# Fitting a nanobody to a Streptomyces Clp R domain protein

Our starting design is a 121-residue nanobody that lays all three binding loops against a largely helical patch of its target, a Clp R domain-containing protein from Streptomyces.

Target: MRELEPQAVRLLNLAQEVCRVRHGRVVAPQDLVFAYVVRQLTPPDESPGYAAQDSASPEHVLLGPEIHAVLTLETDEPVVLGELVDLAAAHCKELIGYLGIE

Starting nanobody: QVQLVESGGGLVQPGGSLRLSCAASGITGKVLRSGWYRQAPGKQRELVARSGAFSGPEYADSVKGRFTISRDNDKSTVYLQMNSLKPEDTAVYYCNIRYLDPDGSPLYSSWGQGTQVTVSS

Structure prediction before any mutation:
């Protein structure tokens, strides 16, 4: 398992919450897309405040195969935010275009 | 099978410029990320520049403002424009491309064989 840089951890945690809100059990690339949108709407200084509020959702979700492939790629480089965003964009090109994300 | 071939290396004086190319063949899925890495003798390989299909480019601090990564999707080629070269840029430069299977999973990573860049007066 690769290490994740802090911004990648935050995006993935937010994607897990997105998955829970839609009543999913498996985090998919579209959850990363919506997590990225939510992140962009949140002021940088205050994103950790929501993490510190702690999730009221006790349920665990599984990471889907697309995300797992990134986490298990044979490399010593940590996972950065951009890598998760590129993964999401590659799998969700139509959704990215529909939402107007650059 | 996937092959990456780097070219454009050579000997150059300090302050000079080189343009590295990485020609990719055999990739059938979407390219996720491309990067240039370098390794000097006795040192560990380090990231020089990377760019994603959606995310913008990132550069090592030592090359910011001097190097530019770019891509030509029509030719499946990744470039590294290196300006204002310094002796400490001397290294073998490697191309790395991460790409998806045509079915969208799994993810693959391929490396080229490297091209030597030597900056010496």
């Amino acid at each position: 398992m690769r290490e994740l840089e802090p911004q990648a951890v935050r995006l993935l945690n937010l994607a897990q919450e997105v998955c829970r809100v839609r009543h999913g059990r498996v985090v998919a690339p579209q959850d990363l897309v919506f997590a990225y949108v939510v992140r962009q709407l949140t002021p940088p200084d205050e994103s950790p405040g929501y993490a510190a509020q702690d999730s009221a959702s006790p349920e665990h979700v599984l990471l889907g195969p697309e995300i797992h492939a990134v986490l298990t790629l044979e490399t010593d480089e940590p996972v950065v935010l951009g890598e998760l965003v590129d993964l999401a964009a590659a799998h969700c090109k139509e959704l990215i275009g529909y939402l107007g994300i650059e | 099978q996937v092959q990456l071939v780097e070219s454009g290396g050579g000997l150059v004086q300090p302050g000079g410029s080189l343009r590295l190319s990485c020609a990719a063949s055999g990739i059938t899925g979407k390219v996720l990320r491309s990067g240039w890495y370098r390794q000097a003798p006795g040192k560990q390989r380090e990231l020089v520049a990377r760019s994603g299909a959606f995310s913008g480019p990132e550069y090592a601090d030592s090359v910011k403002g001097r190097f530019t990564i770019s891509r030509d999707n029509d030719k499946s080629t990744v470039y590294l424009q290196m300006n204002s070269l310094k002796p400490e840029d001397t290294a073998v430069y490697y191309c790395n491309i991460r790409y998806l299977d045509p079915d969208g999973s799994p993810l693959y990573s391929s490396w080229g064989q490297g091209t030597q860049v030597t900056v010496s007066s």

Numbering runs sequentially along each chain, with no antibody scheme. CDR1 and CDR2 meet the target helix carrying Glu83, Asp86 and Ala90. CDR3 stretches from the target's His91 to its Val70 and Leu73, while the nanobody's Tyr37, Arg50 and Arg98 converge on target Glu77.

All structures and outcomes here are computed predictions of the interface, not measurements. Each round makes substitutions in the baseline, the best design so far.

## Across the three loops

Problem: In round 1, CDR3's Ser105 only grazes target Pro65. What does Ser105Thr do?

Solution: Computed binding goes up, and Thr105 joins the baseline. Threonine rests against target Glu66, probably because its extra methyl group gives it more surface to pack with.

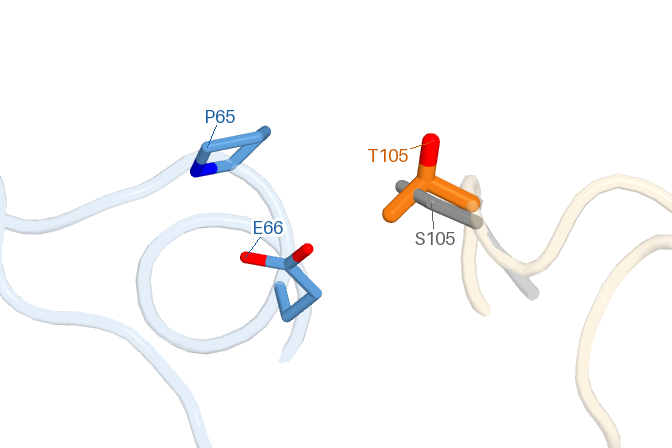
Ser105Thr near Pro65 and Glu66, with the old side chain gray, the new one orange and target residues blue. Throughout, dashed lines are the polar contacts of just the one model drawn; some don't hold up in repeat predictions, and the text doesn't count them.

Problem: Round 2 combines Leu32Ile, Phe54Leu and Ser109Gln. On the target, the old residues touch Asp86 and Leu87 (from Leu32), Val85, Ala89, Ile96, Ile101 and Glu102 (from Phe54), and Leu73 (from Ser109). How does the trio fare?

Solution: Computed binding rises, and all three are kept. Ile32 holds the same partners, Leu54 trades target Ile96 for Tyr36, and the longer Gln109 adds a hydrogen bond to the backbone of target Glu74. Any of them could be responsible.

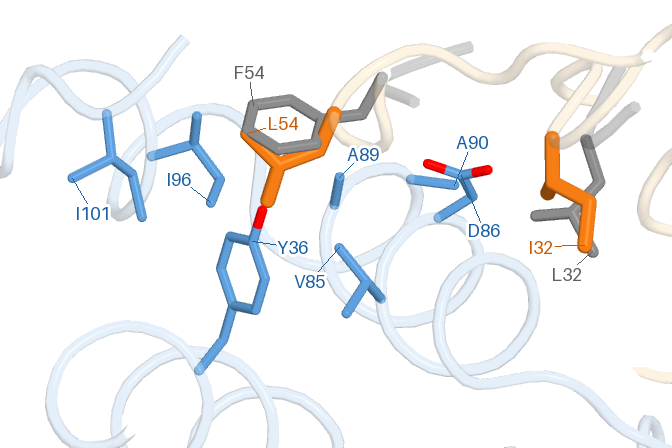
Phe54Leu and Leu32Ile with target Tyr36, Val85, Asp86, Ala89 and Ile101.

Problem: Round 3 tries Lys30Phe, Gly52Ile and Thr105Val. Lys30 hydrogen-bonds to the backbone of target Ala90, Gly52 brushes target Asp86, and Thr105 lies on target Pro65 and Glu66. What do greasier side chains bring?

Solution: Computed binding goes down sharply. The nanobody's placement becomes too uncertain to read contacts from, so the cause stays open.

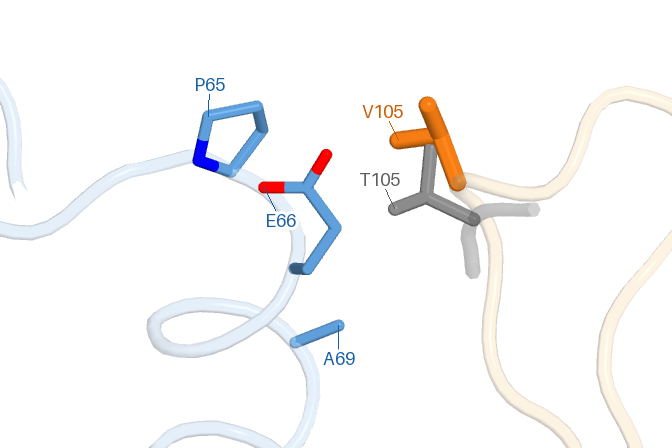
Thr105Val beside target Pro65, Glu66 and Ala69.

## CDR2, CDR1 and the Asp86 helix

Problem: Round 4 makes Arg50Asn, Ser51Thr and Leu54Glu. Arg50 forms a salt bridge with target Glu77, Ser51 has no lasting contact, and Leu54 sits in the mostly hydrophobic patch around target Val85. What follows?

Solution: The result is a large drop in computed binding. Asn50 hardly reaches Glu77, and Glu54 gives up target Tyr36, Val85 and Ile101 while placing its negative charge near target Glu102. Both the lost bridge and the repulsion plausibly hurt.

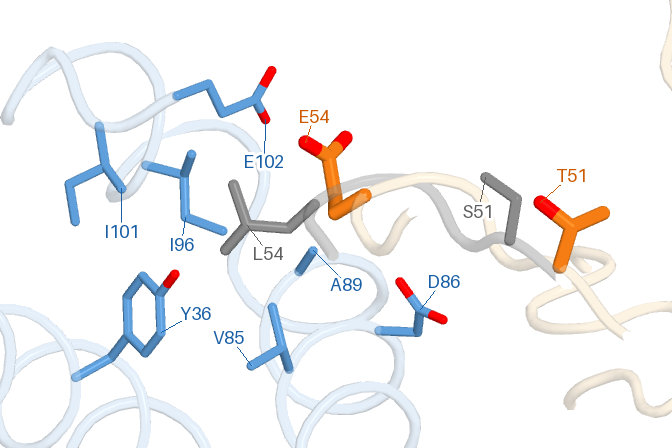
Leu54Glu and Ser51Thr with target Tyr36, Val85, Ile101 and Glu102.

Problem: Round 5 pairs Ser51Thr with Ser55Thr. Ser51 makes no regular contact, while Ser55 touches target Gly82 and hydrogen-bonds to target Asp86 through both backbone and side chain. Do two methyl groups matter?

Solution: Computed binding holds level, so the baseline stands. Thr55 preserves the hydrogen bonds and adds packing on target Val85 and Asp86, to no evident benefit. Thr51 stays clear of the target and looks an unlikely culprit for round 4.

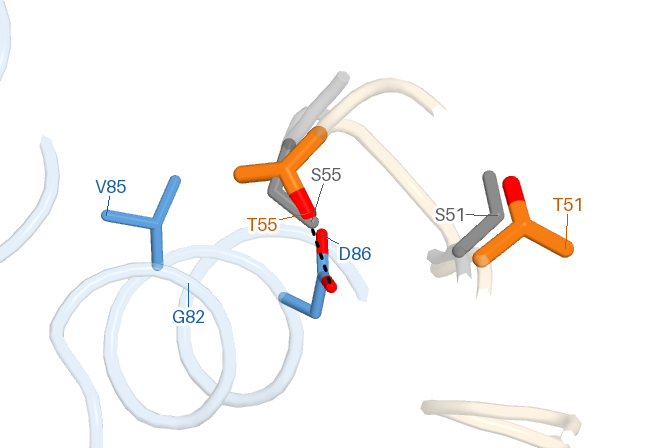
Ser55Thr and Ser51Thr with target Gly82, Val85 and Asp86.

Problem: Gly52 skims target Asp86, and CDR3's Pro106 skims target Ala69. What comes of Gly52Ser with Pro106Gly in round 6?

Solution: Computed binding goes down. Both new residues remain marginal contacts, but the nanobody's Leu54 loses its backbone hydrogen bond to Asp86 and its packing on target Ala89. A shift in CDR2 is a likely cause, though a looser CDR3 could contribute.

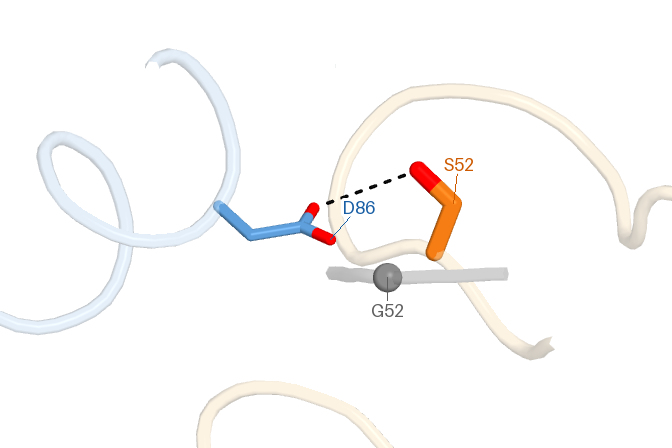
Gly52Ser next to target Asp86.

Problem: In CDR1, Ile32 leans on target Asp86 and Leu87. How does Ile32Pro do in round 7?

Solution: It lowers computed binding. Proline keeps both partners and adds target Ala90, while the nanobody's Ser55 leaves target Gly82. The contacts offer no clear explanation; the rigid ring may strain the loop.

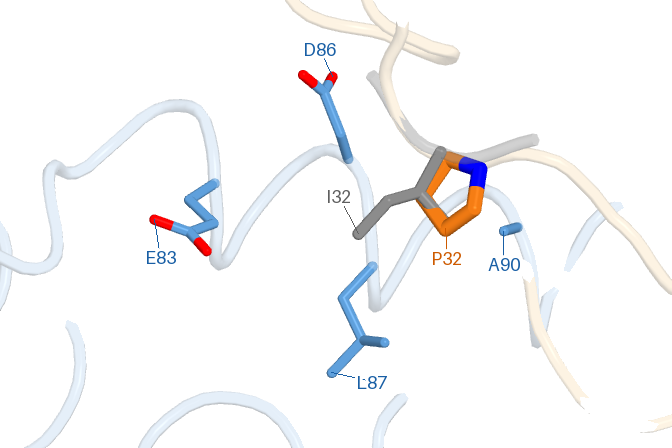
Ile32Pro among target Glu83, Asp86, Leu87 and Ala90.

## The stretch from Glu77 to His91

Problem: Round 8 brings Lys30Ile and Gly104Gln. Lys30 bonds to the backbone of target Ala90, and the backbone of Gly104 bonds to target His91. Which way does the prediction move?

Solution: Computed binding falls steeply. Ile30 merely grazes target Ala90 and Lys93, and the nanobody's Ile32 slips off target Asp86. Gln104 retains the His91 bond, so any cost there is not visible in its contacts.

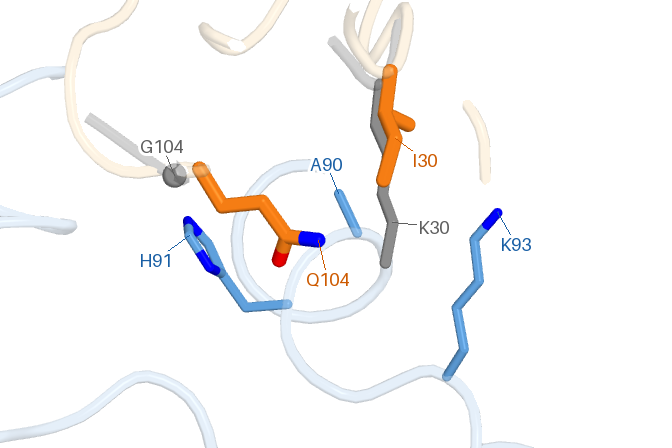
Lys30Ile and Gly104Gln near target Ala90, His91 and Lys93.

Problem: Round 9 changes only Gly52, with its faint touch on target Asp86. What is the effect of Gly52Ala?

Solution: Down goes computed binding. Alanine makes the same faint touch, and Leu54 in the nanobody again loses its backbone bond to Asp86. Since the serine and isoleucine designs also declined, CDR2 probably needs glycine's small size or backbone freedom here.

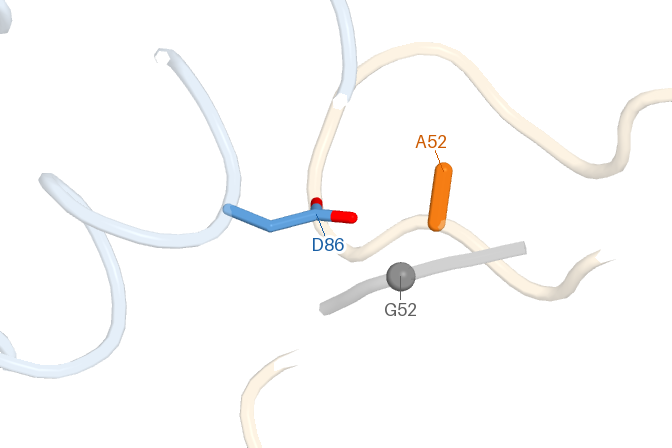
Gly52Ala next to target Asp86.

Problem: Round 10 tries Arg33Thr, Arg98Lys and Gly104Leu. Arg33 forms a salt bridge with target Asp86 and bonds to the backbone of target Gly82. Arg98 bridges target Glu77 and Glu83, and Gly104 bonds to target His91. What happens?

Solution: Computed binding goes down a long way. Thr33 only packs on Asp86, Lys98 bridges Glu77 alone, and Leu104 has no stable contact. Arginine's broad charged tip can serve several partners at once, which probably matters, but the blame cannot be divided.

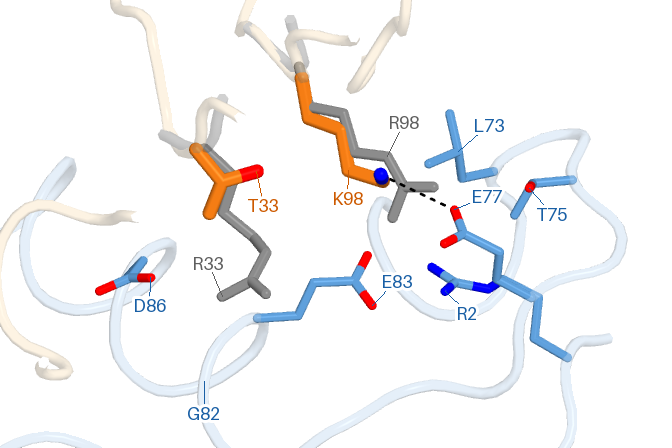
Arg98Lys and Arg33Thr with target Glu77, Gly82, Glu83 and Asp86.

Problem: Ser55 hydrogen-bonds to the negatively charged Asp86 of the target. What does a positive charge, Ser55Arg, do in round 11?

Solution: Computed binding declines. Arg55 lies against target Tyr36 and forms no bridge to Asp86. The serine's hydrogen bonds vanish, as do the nanobody's Leu54 bond to Asp86 and Arg50 bridge to target Glu77. With threonine tolerated, this spot seems to suit a short hydroxyl side chain.

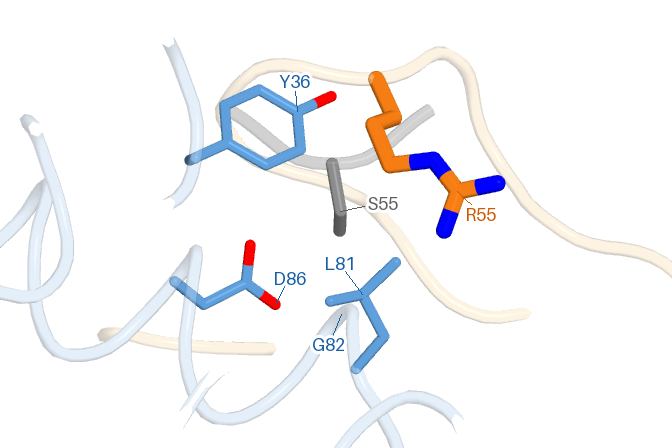
Ser55Arg with target Tyr36, Leu81, Gly82 and Asp86.

Problem: Round 12 makes Ala53Leu and Pro106Thr, at residues that lightly brush target Asp86 and Ala69, respectively. How do they fare?

Solution: Computed binding goes up, and both enter the baseline. Leu53 covers target Ala89 and Ala90 and makes a backbone hydrogen bond to Asp86, while the nanobody's Leu100 gains target Leu87. Thr106 stays peripheral. Leucine filling the space over two small alanines is the likelier reason, though neither substitution is tested alone.

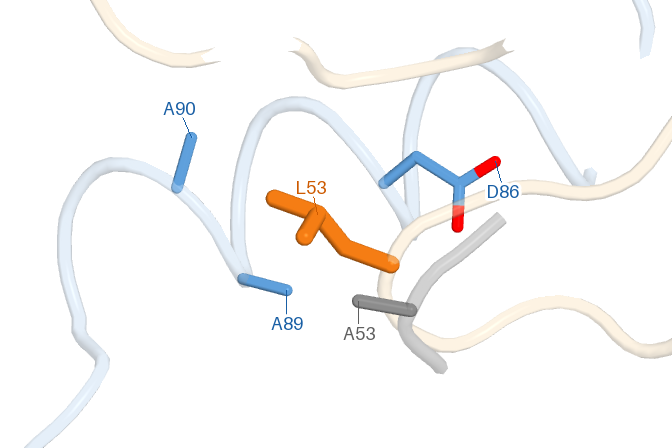
Ala53Leu with target Asp86, Ala89 and Ala90.

## CDR3 and its CDR1 neighbors

Problem: Leu107 nestles against target Ala69, Val70 and Leu73. What does round 13's larger Leu107Phe do?

Solution: It reduces computed binding. The ring keeps those partners and reaches target Glu83, but the nanobody's Ile32 and Leu100 both lose target Leu87, and its Thr105 loses target Pro65. The extra bulk appears to push neighbors out of place.

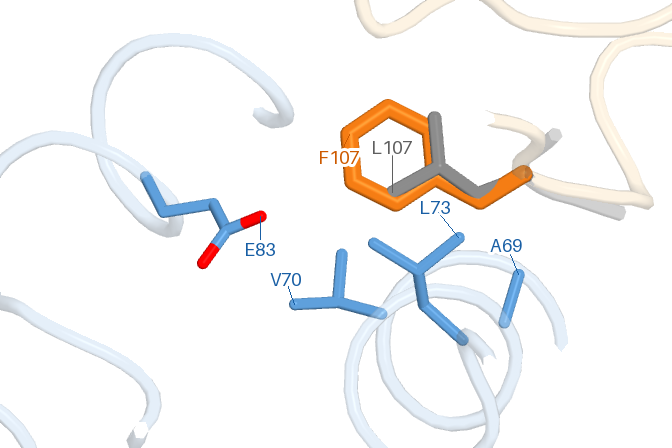
Leu107Phe against target Ala69, Val70, Leu73 and Glu83.

Problem: Arg98 bridges target Glu77 and Glu83, but also sits near the like charge of target Arg2. How does Arg98Leu balance out in round 14?

Solution: On balance, computed binding goes down. Leucine packs on target Leu73 and Glu83 without any salt bridge, and the nanobody's Gln109 lets go of target Leu73 and Glu74. The bridges seem worth more than relief from the repulsion.

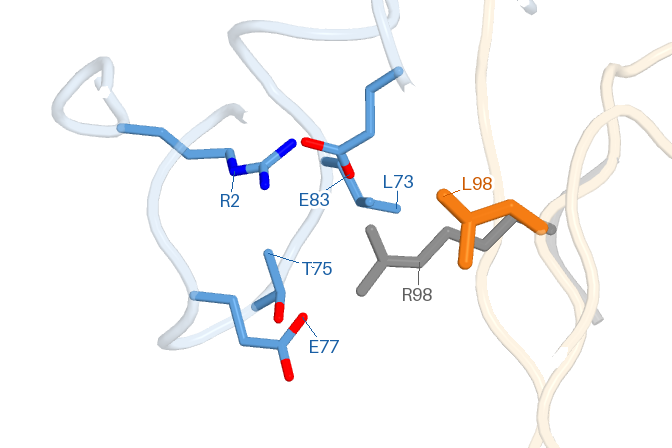
Arg98Leu amid target Arg2, Leu73, Glu77 and Glu83.

Problem: Round 15 combines Leu100Arg and Thr106Val. Leu100 rests on target Leu87 and His91, and Thr106 just reaches target Ala69. What results?

Solution: Computed binding plunges. Arg100 abandons that packing and bonds to the backbone of target Ala90, which the nanobody's Lys30 releases. Val106 has no lasting contact. Losing the hydrophobic fit at position 100 is the more plausible cause.

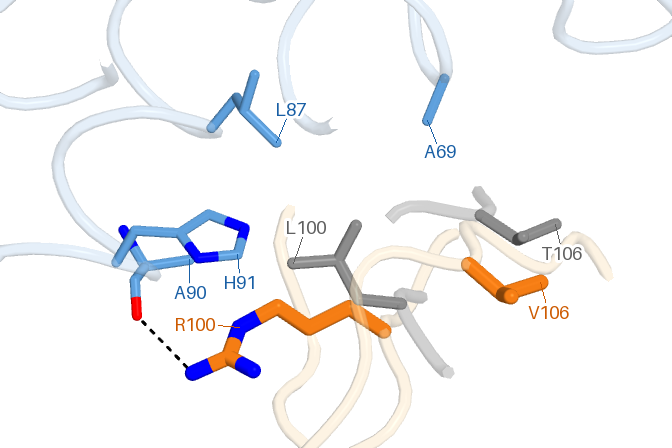
Leu100Arg and Thr106Val with target Ala69, Leu87, Ala90 and His91.

Problem: Round 16 makes Lys30Pro, Gly56Pro and Asp103Gly. Only Lys30 has a regular partner, target Ala90. What changes?

Solution: Computed binding is essentially unchanged, and the baseline stays. Pro30 scarcely meets Ala90, and the other two remain out of contact. Unless the substitutions offset one another, the lysine's hydrogen bond looks dispensable, which turns suspicion for round 8 toward Gln104.

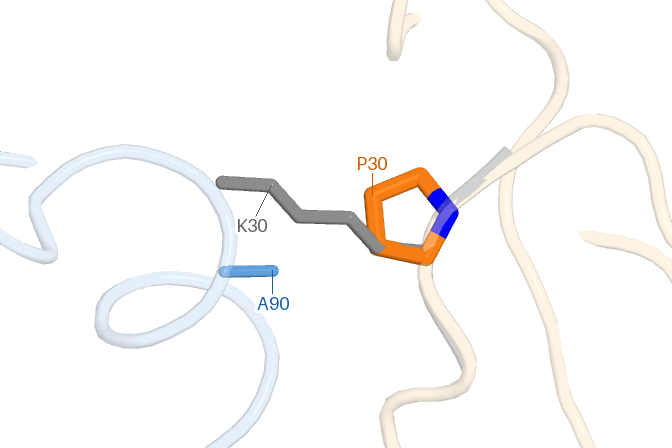
Lys30Pro beside target Ala90.

Problem: Gly104 bonds to target His91 through its backbone. What does Gly104Arg do by itself in round 17?

Solution: Computed binding drops. Arg104 packs on His91 but loses that bond, bonding to the backbone of target Ala90 in place of the nanobody's Lys30. Its Leu100 neighbor also leaves target Leu87. With the glutamine and leucine designs down too, this turn probably fits best without a side chain.

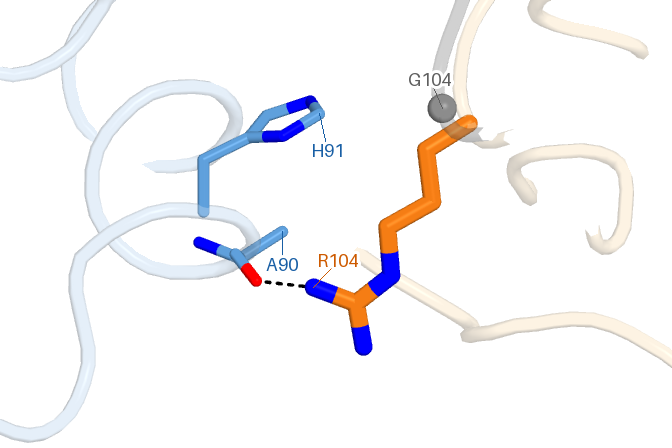
Gly104Arg near target Ala90 and His91.

Problem: Round 18 pairs Arg33Leu with Gly104Ile. Arg33 engages target Gly82, Glu83 and Asp86, and Gly104 holds target His91. What do hydrophobic residues do here?

Solution: They send computed binding far down. Leu33 only skims Glu83 and Asp86, and Ile104 makes no consistent contact. As in round 10, a salt bridge and the His91 bond disappear together, so both losses may count.

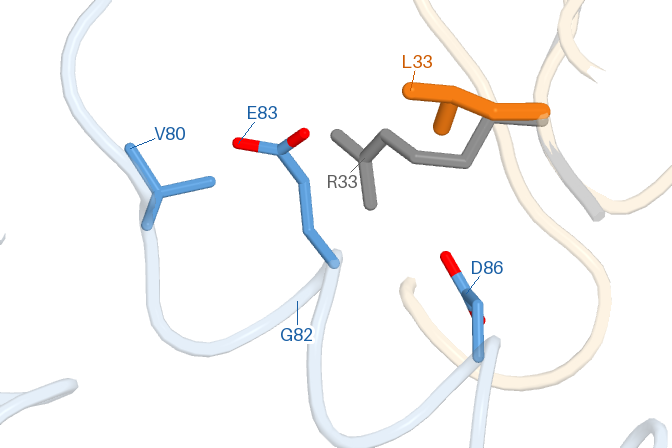
Arg33Leu with target Val80, Gly82, Glu83 and Asp86.

Problem: Leu100 spans target Leu87 and His91. How does Leu100Met, another hydrophobic residue, compare in round 19?

Solution: Computed binding goes down. Methionine keeps Leu87 but misses His91. Arginine lost both, so leucine's branched shape may be what lets it cover the pair.

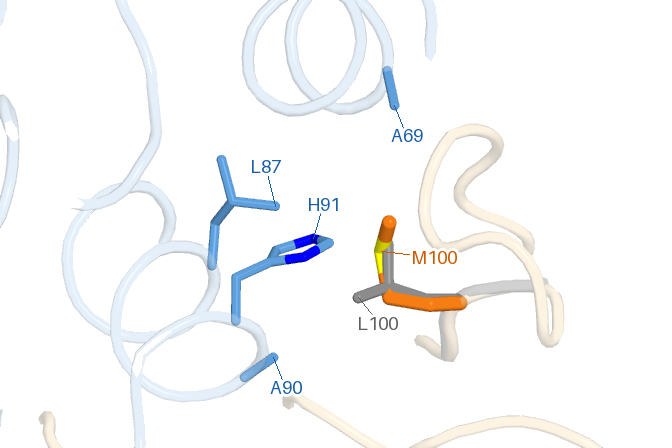
Leu100Met among target Ala69, Leu87, Ala90 and His91.

## What this target wants

The best design overall comes from round 12 and carries Leu32Ile, Ala53Leu, Phe54Leu, Ser105Thr, Pro106Thr and Ser109Gln. Its computed binding is far above the starting design's, with a confidently predicted interface.

Final nanobody: QVQLVESGGGLVQPGGSLRLSCAASGITGKVIRSGWYRQAPGKQRELVARSGLLSGPEYADSVKGRFTISRDNDKSTVYLQMNSLKPEDTAVYYCNIRYLDPDGTTLYQSWGQGTQVTVSS

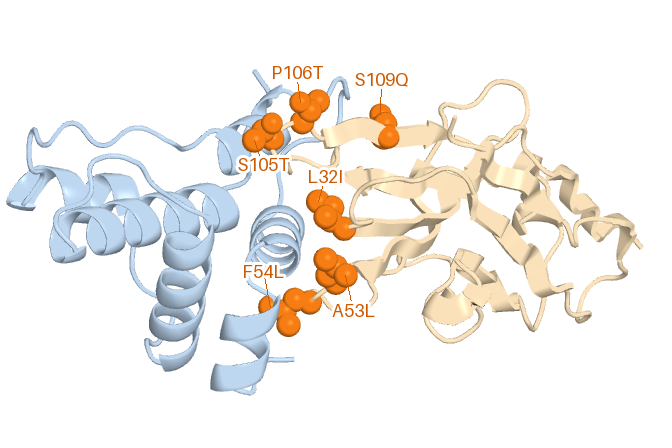
The final complex, with the target pale blue, the nanobody pale orange and side chains changed from the start as orange spheres.

The predictions favor meeting the target's acidic Glu77, Glu83 and Asp86 with the nanobody's Arg33, Arg50 and Arg98, although only Arg98 is tested alone. Target Asp86 is the hub, also taking backbone hydrogen bonds from nanobody positions 53 to 55. That arrangement seems to need glycine at 52 and serine or threonine at 55.

Around this polar center, the predictions favor medium-sized aliphatic side chains on the nanobody: Ile32 on target Leu87, Leu53 over target Ala89 and Ala90, Leu54 in the patch around target Val85, Leu100 across target Leu87 and His91, and Leu107 on target Val70 and Leu73. At the rim, they favor threonine at 105 and are compatible with glutamine at 109.

They argue against side chains at the nanobody's Gly52 or Gly104, proline at 32, arginine at 55, an aromatic ring at 107, and charges at 54 or 100. A new contact offers little when it displaces the ones already holding the loops in place.